Side-chain replacements in a nanobody designed against AggB

The target is AggB, the minor subunit of aggregative adherence fimbria I from Escherichia.

Target sequence: MNKRILAAVSSTLIIALSGVSQAAELALYPQHNKGGNLVDGVRIAKGRIVCRDAHSGFRIWMNAQKAGERSEYIIKGRTKNQHEIRVRLGGDGWSPSVFKEQYGMARSGTEEGVIFDVLLDGDQYVAPDEYVFSVRGLCL

Starting nanobody: QVQLQESGGGLVQAGGSLRLSCVASGRLSSDTVFVWFRQAPGKERKFVAAILDDQTSYAESVKGRFTISRDNAKNTVHLQMNSLKPEDTAVYYCHSFDFDTRKDYWGKGTQVTVSS

In silico complex, binder last:
Amino acid sequence: MNKRILAAVSSTLIIALSGVSQAAELALYPQHNKGGNLVDGVRIAKGRIVCRDAHSGFRIWMNAQKAGERSEYIIKGRTKNQHEIRVRLGGDGWSPSVFKEQYGMARSGTEEGVIFDVLLDGDQYVAPDEYVFSVRGLCL
Amino acid sequence: QVQLQESGGGLVQAGGSLRLSCVASGRLSSDTVFVWFRQAPGKERKFVAAILDDQTSYAESVKGRFTISRDNAKNTVHLQMNSLKPEDTAVYYCHSFDFDTRKDYWGKGTQVTVSS
Repeated sequence: MNKRILAAVSSTLIIALSGVSQAAELALYPQHNKGGNLVDGVRIAKGRIVCRDAHSGFRIWMNAQKAGERSEYIIKGRTKNQHEIRVRLGGDGWSPSVFKEQYGMARSGTEEGVIFDVLLDGDQYVAPDEYVFSVRGLCL
Repeated sequence: QVQLQESGGGLVQAGGSLRLSCVASGRLSSDTVFVWFRQAPGKERKFVAAILDDQTSYAESVKGRFTISRDNAKNTVHLQMNSLKPEDTAVYYCHSFDFDTRKDYWGKGTQVTVSS
């Protein structure tokens, strides 16, 4: 199985995705600074992804421990590994990646930049700590 | 239309302090992030600090030395820069992004030069 020749499990054609490795500019801004008992859907951070070259879509994911099937993650606290926060990527226009083996969210469109959210995933107690979020992205 | 104007740059010796200001003219929604970037000669523009509502974030290279703050009454954002190093020499840009309108605004920049 060779990645360069579009060798694909289940007949996936990779040639149509030659533009997906374009560099993306990402920014993430915290919006919530309190621990405690938090409810599902609280916005932890707001983000944007910018693609300046021609593109037809966007893909985002976190470099963090996966916690579900699509775009859910566990982030450990900086001061104690027992401290955790479970989050998901979301926002208007985003949906799970069309490629099931690609964890994260995707959005079609030719806009230069789009926004996304980091949301609390389920009701949970969040111990006060510093939680560092790292979002990655690709221009499709 | 919003315009951003930076001020407060200049020449300072290492270990010194400067306070940058960015005044926004025009209307920005309450859902607007203000960001300071800097660009050293021949290098890419880099994130310095951001403020959205009462939440701040900083590049690791400036944590503990720089403080971003916002004066909503004067529609002004400040960057207090302490313990300055020659590596902090750059043009500092004020940037805003309005999450409601999806519009970006940039200032023209203010030069900060830190001599050893």

The site on AggB consists of the strand residues Tyr29, Pro30, Lys46 to Arg48 and Gly113 to Ile115, plus the loop residues Gln31, His32 and Arg52. Numbering runs sequentially along each chain and follows no antibody scheme. All structures and changes in binding described here are computed, and none has been measured.

The first candidate, S57Y in CDR2, improves predicted binding. The serine rests against target Pro30 alone, whereas the tyrosine lies against both Tyr29 and Pro30 and hydrogen bonds to the Pro30 backbone. A large ring with a polar tip plausibly suits this patch, although the nanobody also moves and its Gln55 trades a hydrogen bond to target Asn33 for one to the His32 backbone. This becomes the running best.

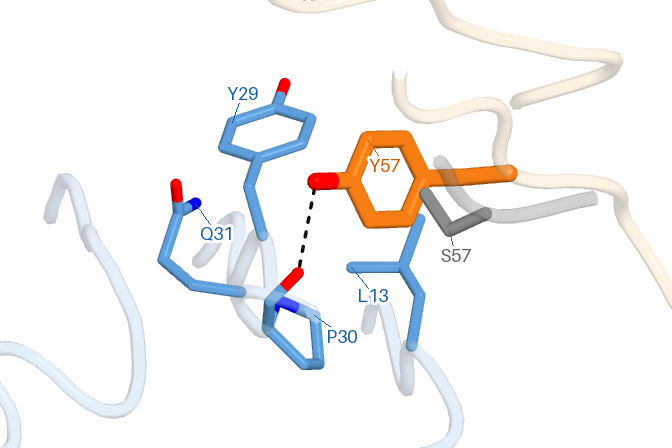
S57Y beside target Tyr29 and Pro30, with the old side chain in gray, the new one in orange and target residues in blue. These views use one predicted model apiece and draw its polar contacts as dashes; the text follows the consensus of the predictions, so the two can differ.

With F97L in CDR3, predicted affinity falls sharply. Phe97 sits against target Arg48 and Ile115, and with leucine the nanobody cannot be placed reliably. Leucine is still hydrophobic, so what is missed is probably the size and flat face of the ring.

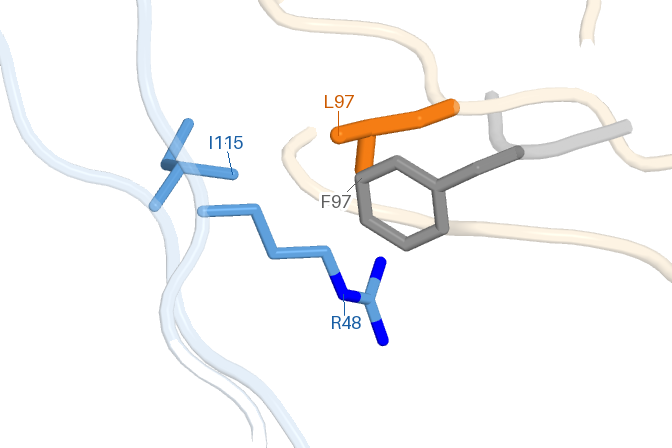
F97L with target Arg48 and Ile115.

Q55N in CDR2 raises predicted affinity. Glutamine touches target Gln31 and His32 and hydrogen bonds to both. In a shifted pose, the shorter asparagine keeps only the His32 contact and its backbone hydrogen bond. The contacts do not explain the gain, though a shorter side chain may cost less to hold still. Asn55 joins Tyr57 in the running best.

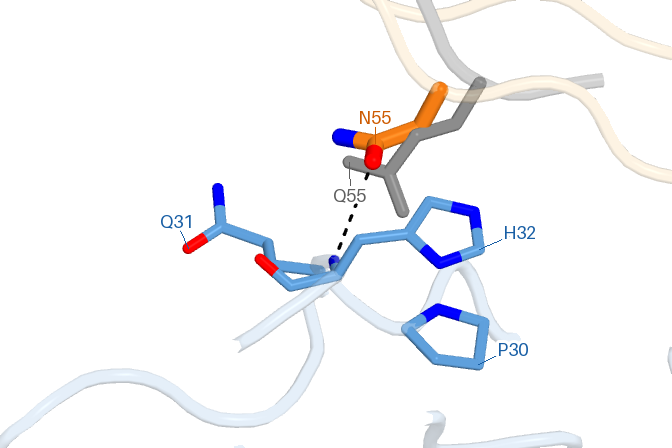
Q55N near target Pro30, Gln31 and His32.

Next comes D31N/Y58H/R102Q, and predicted binding is improved. In CDR1, residue 31 exchanges its salt bridge with target Lys46 for a hydrogen bond, while binder residue 58 has no lasting target contact before or after. In CDR3, Gln102 stays against target Ile115 and removes a positive charge that sat near target Arg107. Relief of that repulsion is a reasonable guess, but the pose moves and no single replacement can be credited. All three are carried forward.

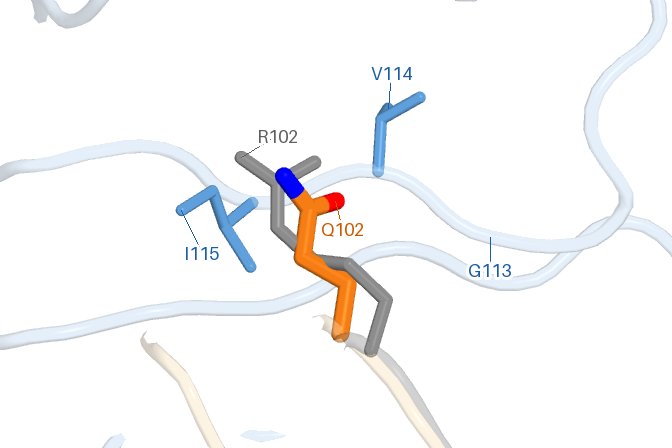
R102Q alongside target Gly113, Val114 and Ile115.

For N55Q/Y57W/F97V, predicted affinity falls a long way. Gln55 adds contacts with target Pro30 and Gln31. Trp57 spreads onto target Thr12 and Leu13, hydrogen bonding to the backbone of Leu13 in place of Pro30. Val97 keeps target Arg48 but no longer reaches Ile115, and in the altered pose binder Leu52 leaves target Tyr29. Losing the Phe97 ring is a likely contributor, given F97L, but the effects cannot be separated.

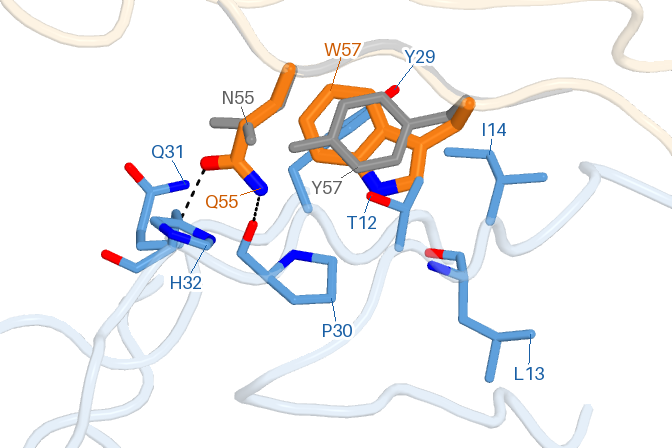
Y57W and N55Q near target Leu13, Tyr29, Pro30 and His32, with the old binder overlaid on the new pose.

N55D leaves predicted binding essentially unchanged. Aspartate retains the contact with target His32 and the bond to its backbone, and adds another hydrogen bond to that residue. The position seems to accept a short polar side chain with or without a charge. The running best keeps Asn55.

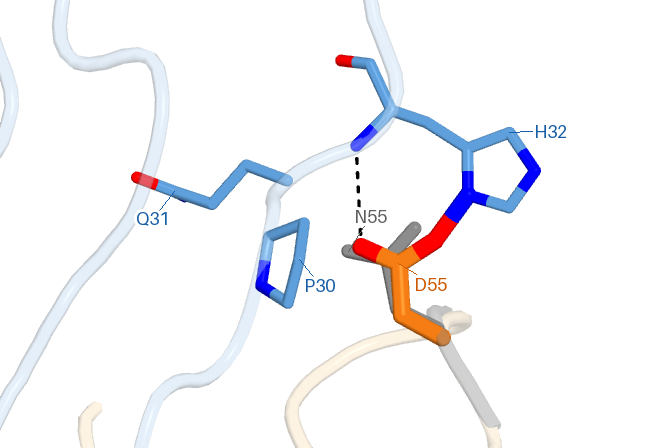
N55D next to target Pro30, Gln31 and His32.

Y57M reduces predicted binding. Methionine touches target Pro30 and Ala7, but gives up Tyr29 and the Pro30 backbone hydrogen bond. Binder Val35 and Ala50 settle against Tyr29, while Leu52 leaves it and Asn55 slips from target His32 to Pro30. A flexible nonpolar chain apparently cannot stand in for the tyrosine.

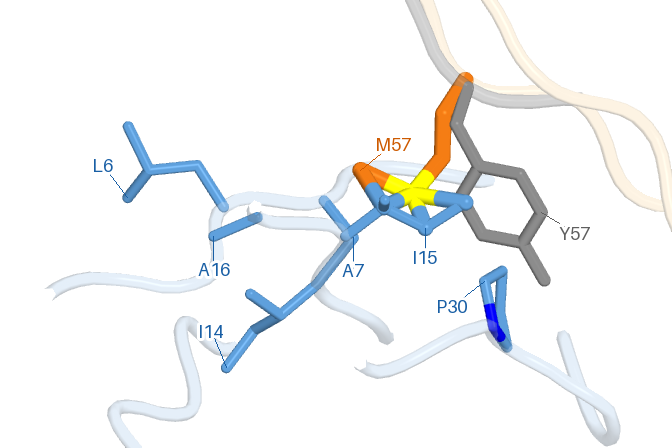
Y57M near target Ala7 and Pro30, with the old binder superimposed on the new pose.

When the replacement is D104S in CDR3, predicted affinity falls. Asp104 forms a salt bridge with target Arg48, which the shorter, neutral serine only grazes. The lost charge pair is the simplest explanation.

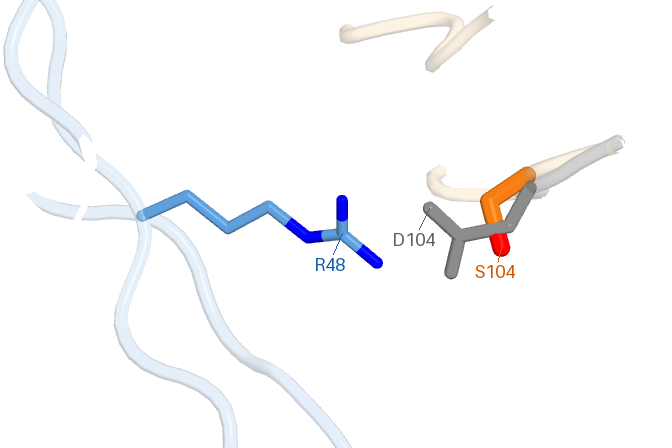
D104S and target Arg48, with the old binder overlaid on the new pose.

With N31W, predicted binding is reduced. Asparagine hydrogen bonds to target Lys46, whereas tryptophan just leans against it. A lysine offers a nonpolar stem as well as a charged tip, and here a partner for the tip appears to be worth more than cover for the stem.

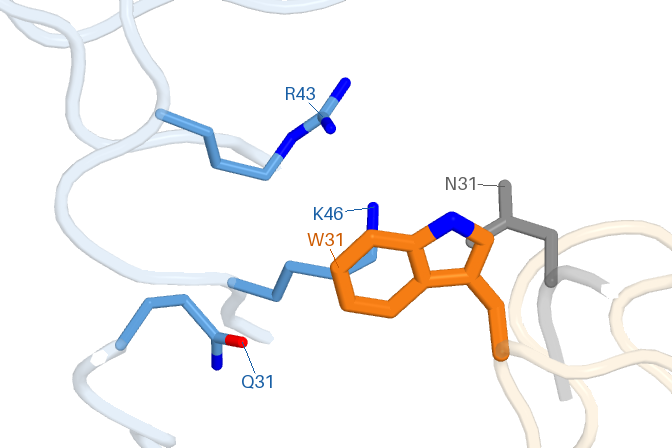
N31W among target Gln31, Arg43 and Lys46.

A50N in CDR2 brings a large fall in predicted affinity. Alanine makes only glancing contact with target Tyr29, and asparagine merely brushes Leu28, Tyr29 and Pro30. The nanobody shifts, however: its Leu52 and Tyr57 both come off Tyr29, and its Asn55 loses the bond to the target His32 backbone. New hydrogen bonds from binder Asp53 and Asn55 to the Gln31 to Asn33 stretch of the target evidently do not compensate. There may be too little room for a larger, polar group.

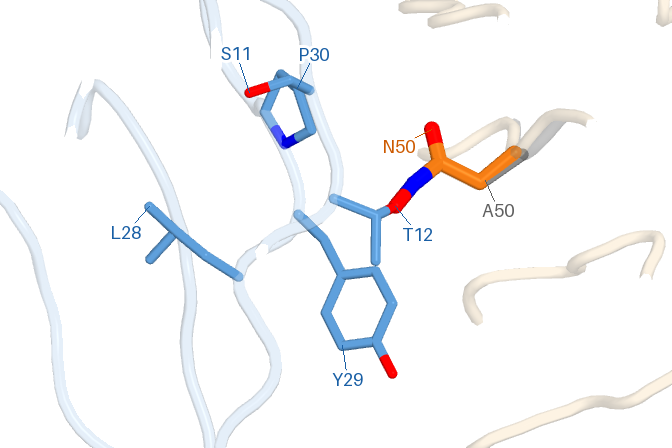
A50N by target Leu28, Tyr29 and Pro30, with the old binder placed on the new pose.

The reversion N31D makes no appreciable difference to predicted binding. The hydrogen bond to target Lys46 becomes a salt bridge again, and either seems adequate. This suggests that the gain from D31N/Y58H/R102Q comes from Y58H, R102Q or both. Asn31 stays.

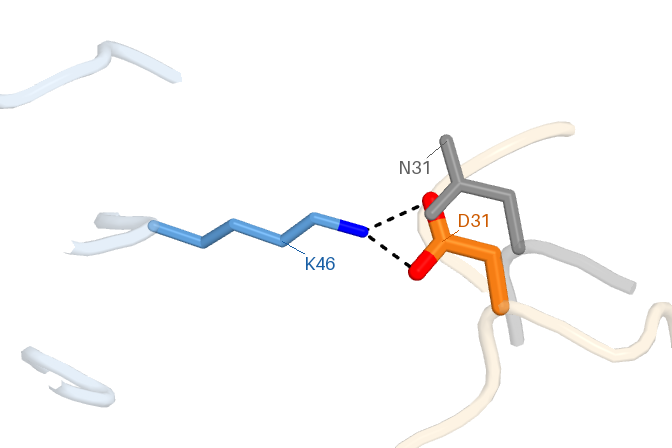
N31D with target Lys46.

L52M in CDR2 lowers predicted affinity. Leucine lies against target Tyr29, while methionine contacts Lys46 instead. The two are similar in size and both nonpolar, so leucine's branched shape probably fits the aromatic ring better.

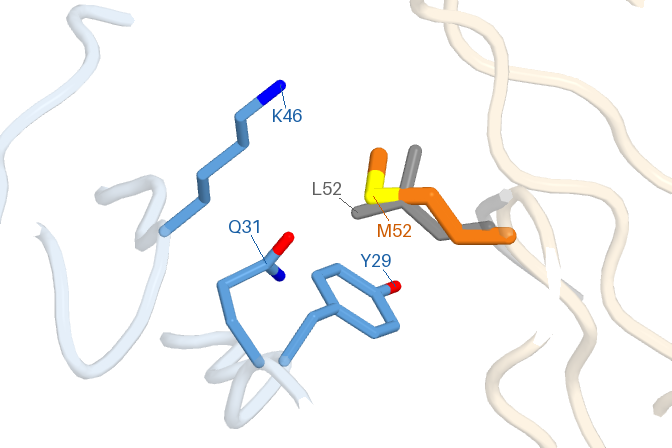
L52M near target Tyr29, Gln31 and Lys46.

For the candidate N31Q/L52V/D104W, predicted binding is greatly reduced. The replaced residues supply a hydrogen bond to target Lys46, packing against Tyr29 and the salt bridge to Arg48. No dependable arrangement of the complex emerges, so there are no new contacts to read and the blame cannot be divided.

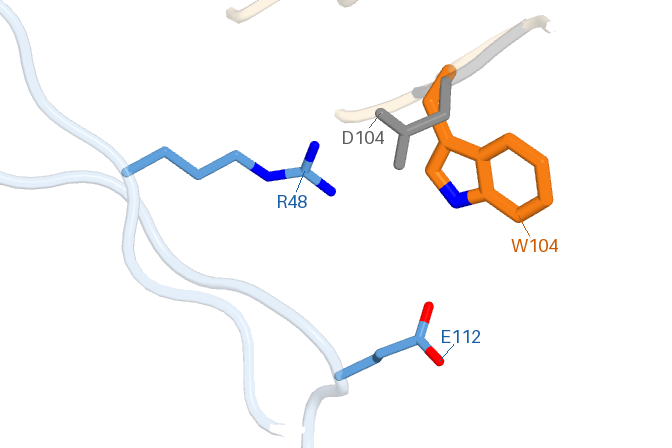
D104W near target Arg48 and Glu112, with the variant overlaid on the earlier design's pose.

With Q102L, predicted affinity falls. Both side chains rest on target Ile115, and binder Ala50 even gains contact with target Tyr29, so the contacts offer no explanation. The position may be partly exposed to water, where a neutral polar group would be more comfortable.

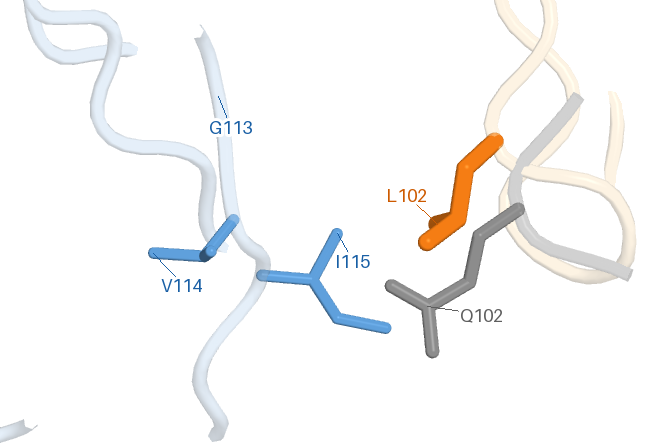
Q102L beside target Gly113, Val114 and Ile115.

F97Q cuts predicted affinity steeply. The ring that covers target Arg48 and Ile115 gives way to a flexible amide, and the model finds no convincing placement for the nanobody. Together with the leucine result, this points to a need for a broad aromatic surface.

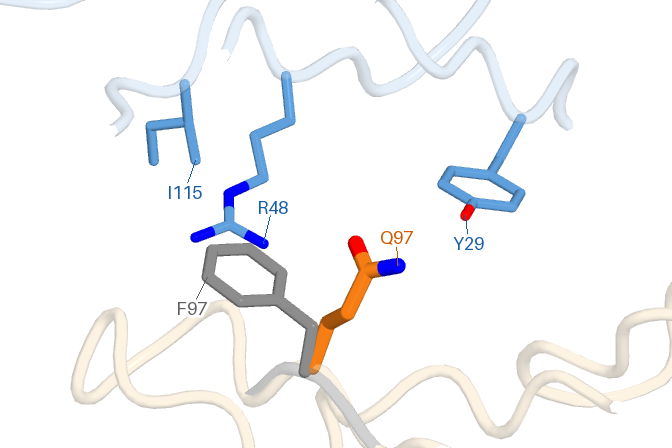
F97Q with target Tyr29, Arg48 and Ile115, the variant superimposed on the earlier design's pose.

After Y57K, predicted binding is reduced. Lysine touches target Val9 and Pro30 and hydrogen bonds to the Leu28 backbone, but loses Tyr29 and the bond to Pro30. The pose shifts and, as with methionine, binder Leu52 and Asn55 leave target Tyr29 and His32 respectively. The tyrosine may therefore help to seat the rest of CDR2.

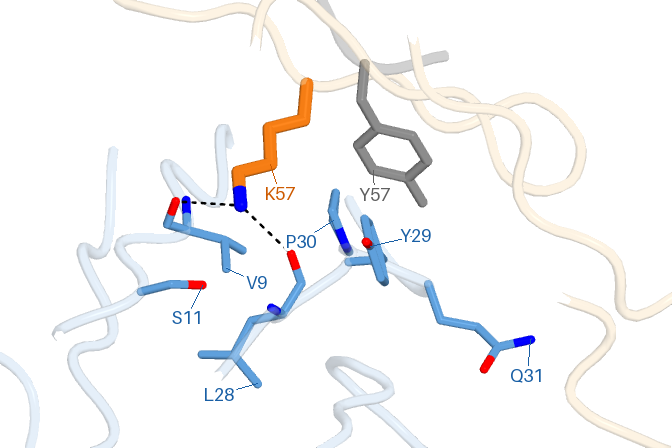
Y57K among target Val9, Leu28, Tyr29 and Pro30.

L52F/F99M/D104N sends predicted affinity far down. In the running best, Leu52 meets target Tyr29, Phe99 spans Tyr29, Lys46 and Ile115, and Asp104 pairs with Arg48. The candidate yields no trustworthy pose. Added bulk at 52, the missing ring at 99 and the missing charge at 104 could each contribute.

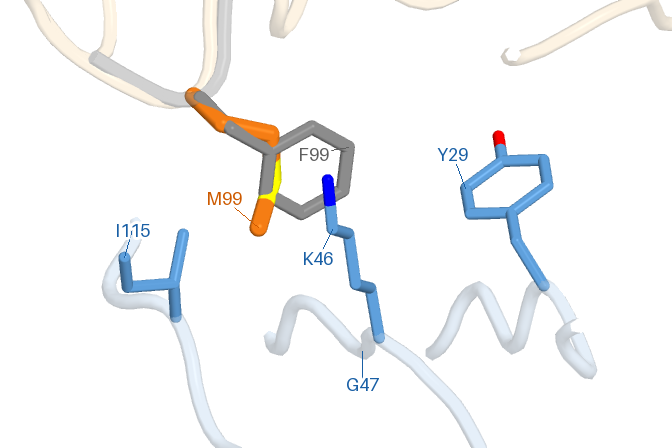
F99M near target Tyr29, Lys46 and Ile115, with the variant placed on the earlier design's pose.

With N31F, predicted binding is strongly reduced. Like tryptophan, phenylalanine lies against target Lys46 without the hydrogen bond that asparagine makes, which again suggests that the lysine needs an oxygen-bearing partner. The contacts do not show why this loss is the larger one.

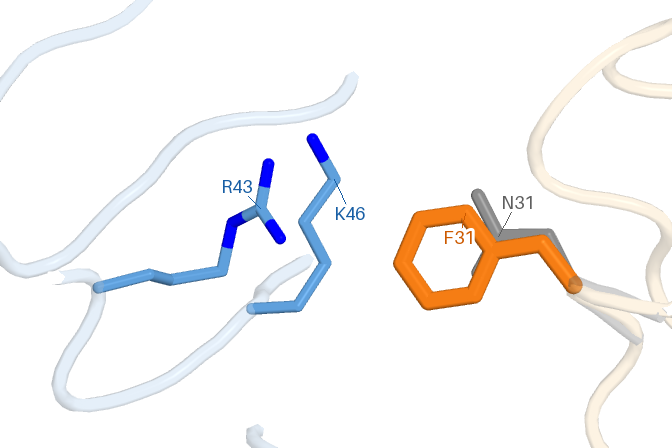
N31F by target Arg43 and Lys46, with the old binder overlaid on the new pose.

The best design overall carries D31N/Q55N/S57Y/Y58H/R102Q. Its predicted binding is much improved over the start, and its interface is modelled with moderate confidence.

Final nanobody: QVQLQESGGGLVQAGGSLRLSCVASGRLSSNTVFVWFRQAPGKERKFVAAILDDNTYHAESVKGRFTISRDNAKNTVHLQMNSLKPEDTAVYYCHSFDFDTQKDYWGKGTQVTVSS

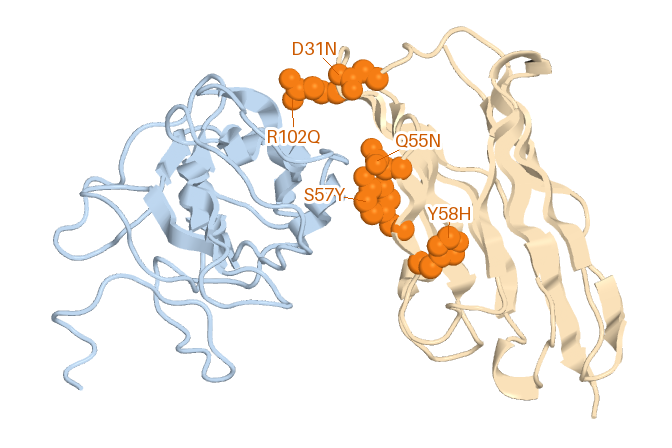
The whole final complex, with AggB in pale blue, the nanobody in pale orange and the side chains that differ from the start as orange spheres.

The predictions favor a binder that covers target Tyr29, Pro30 and Ile115 with aromatic and other nonpolar side chains. Binder Phe97, against target Arg48 and Ile115, looks especially hard to replace. Tyr57 combines ring packing with a backbone hydrogen bond, Leu52 adds to the cover of Tyr29, and Ala50 seems best left small. Binder Val33 and Phe99 belong to the same patch, though neither is tested alone.

Around that patch, the predictions favor polar residues on the binder: Asn or Asp at 31 for target Lys46, Asn or Asp at 55 for target His32, and Asp at 104 for target Arg48. At binder position 102, glutamine does better than leucine, and avoiding a positive charge near target Arg107 may help. Binder Arg45 still lies close to target Arg52, a possible repulsion that goes untested. The predictions argue against aromatic bulk at 31, methionine at 52, flexible chains at 57, and giving up either the ring at 97 or the charge at 104.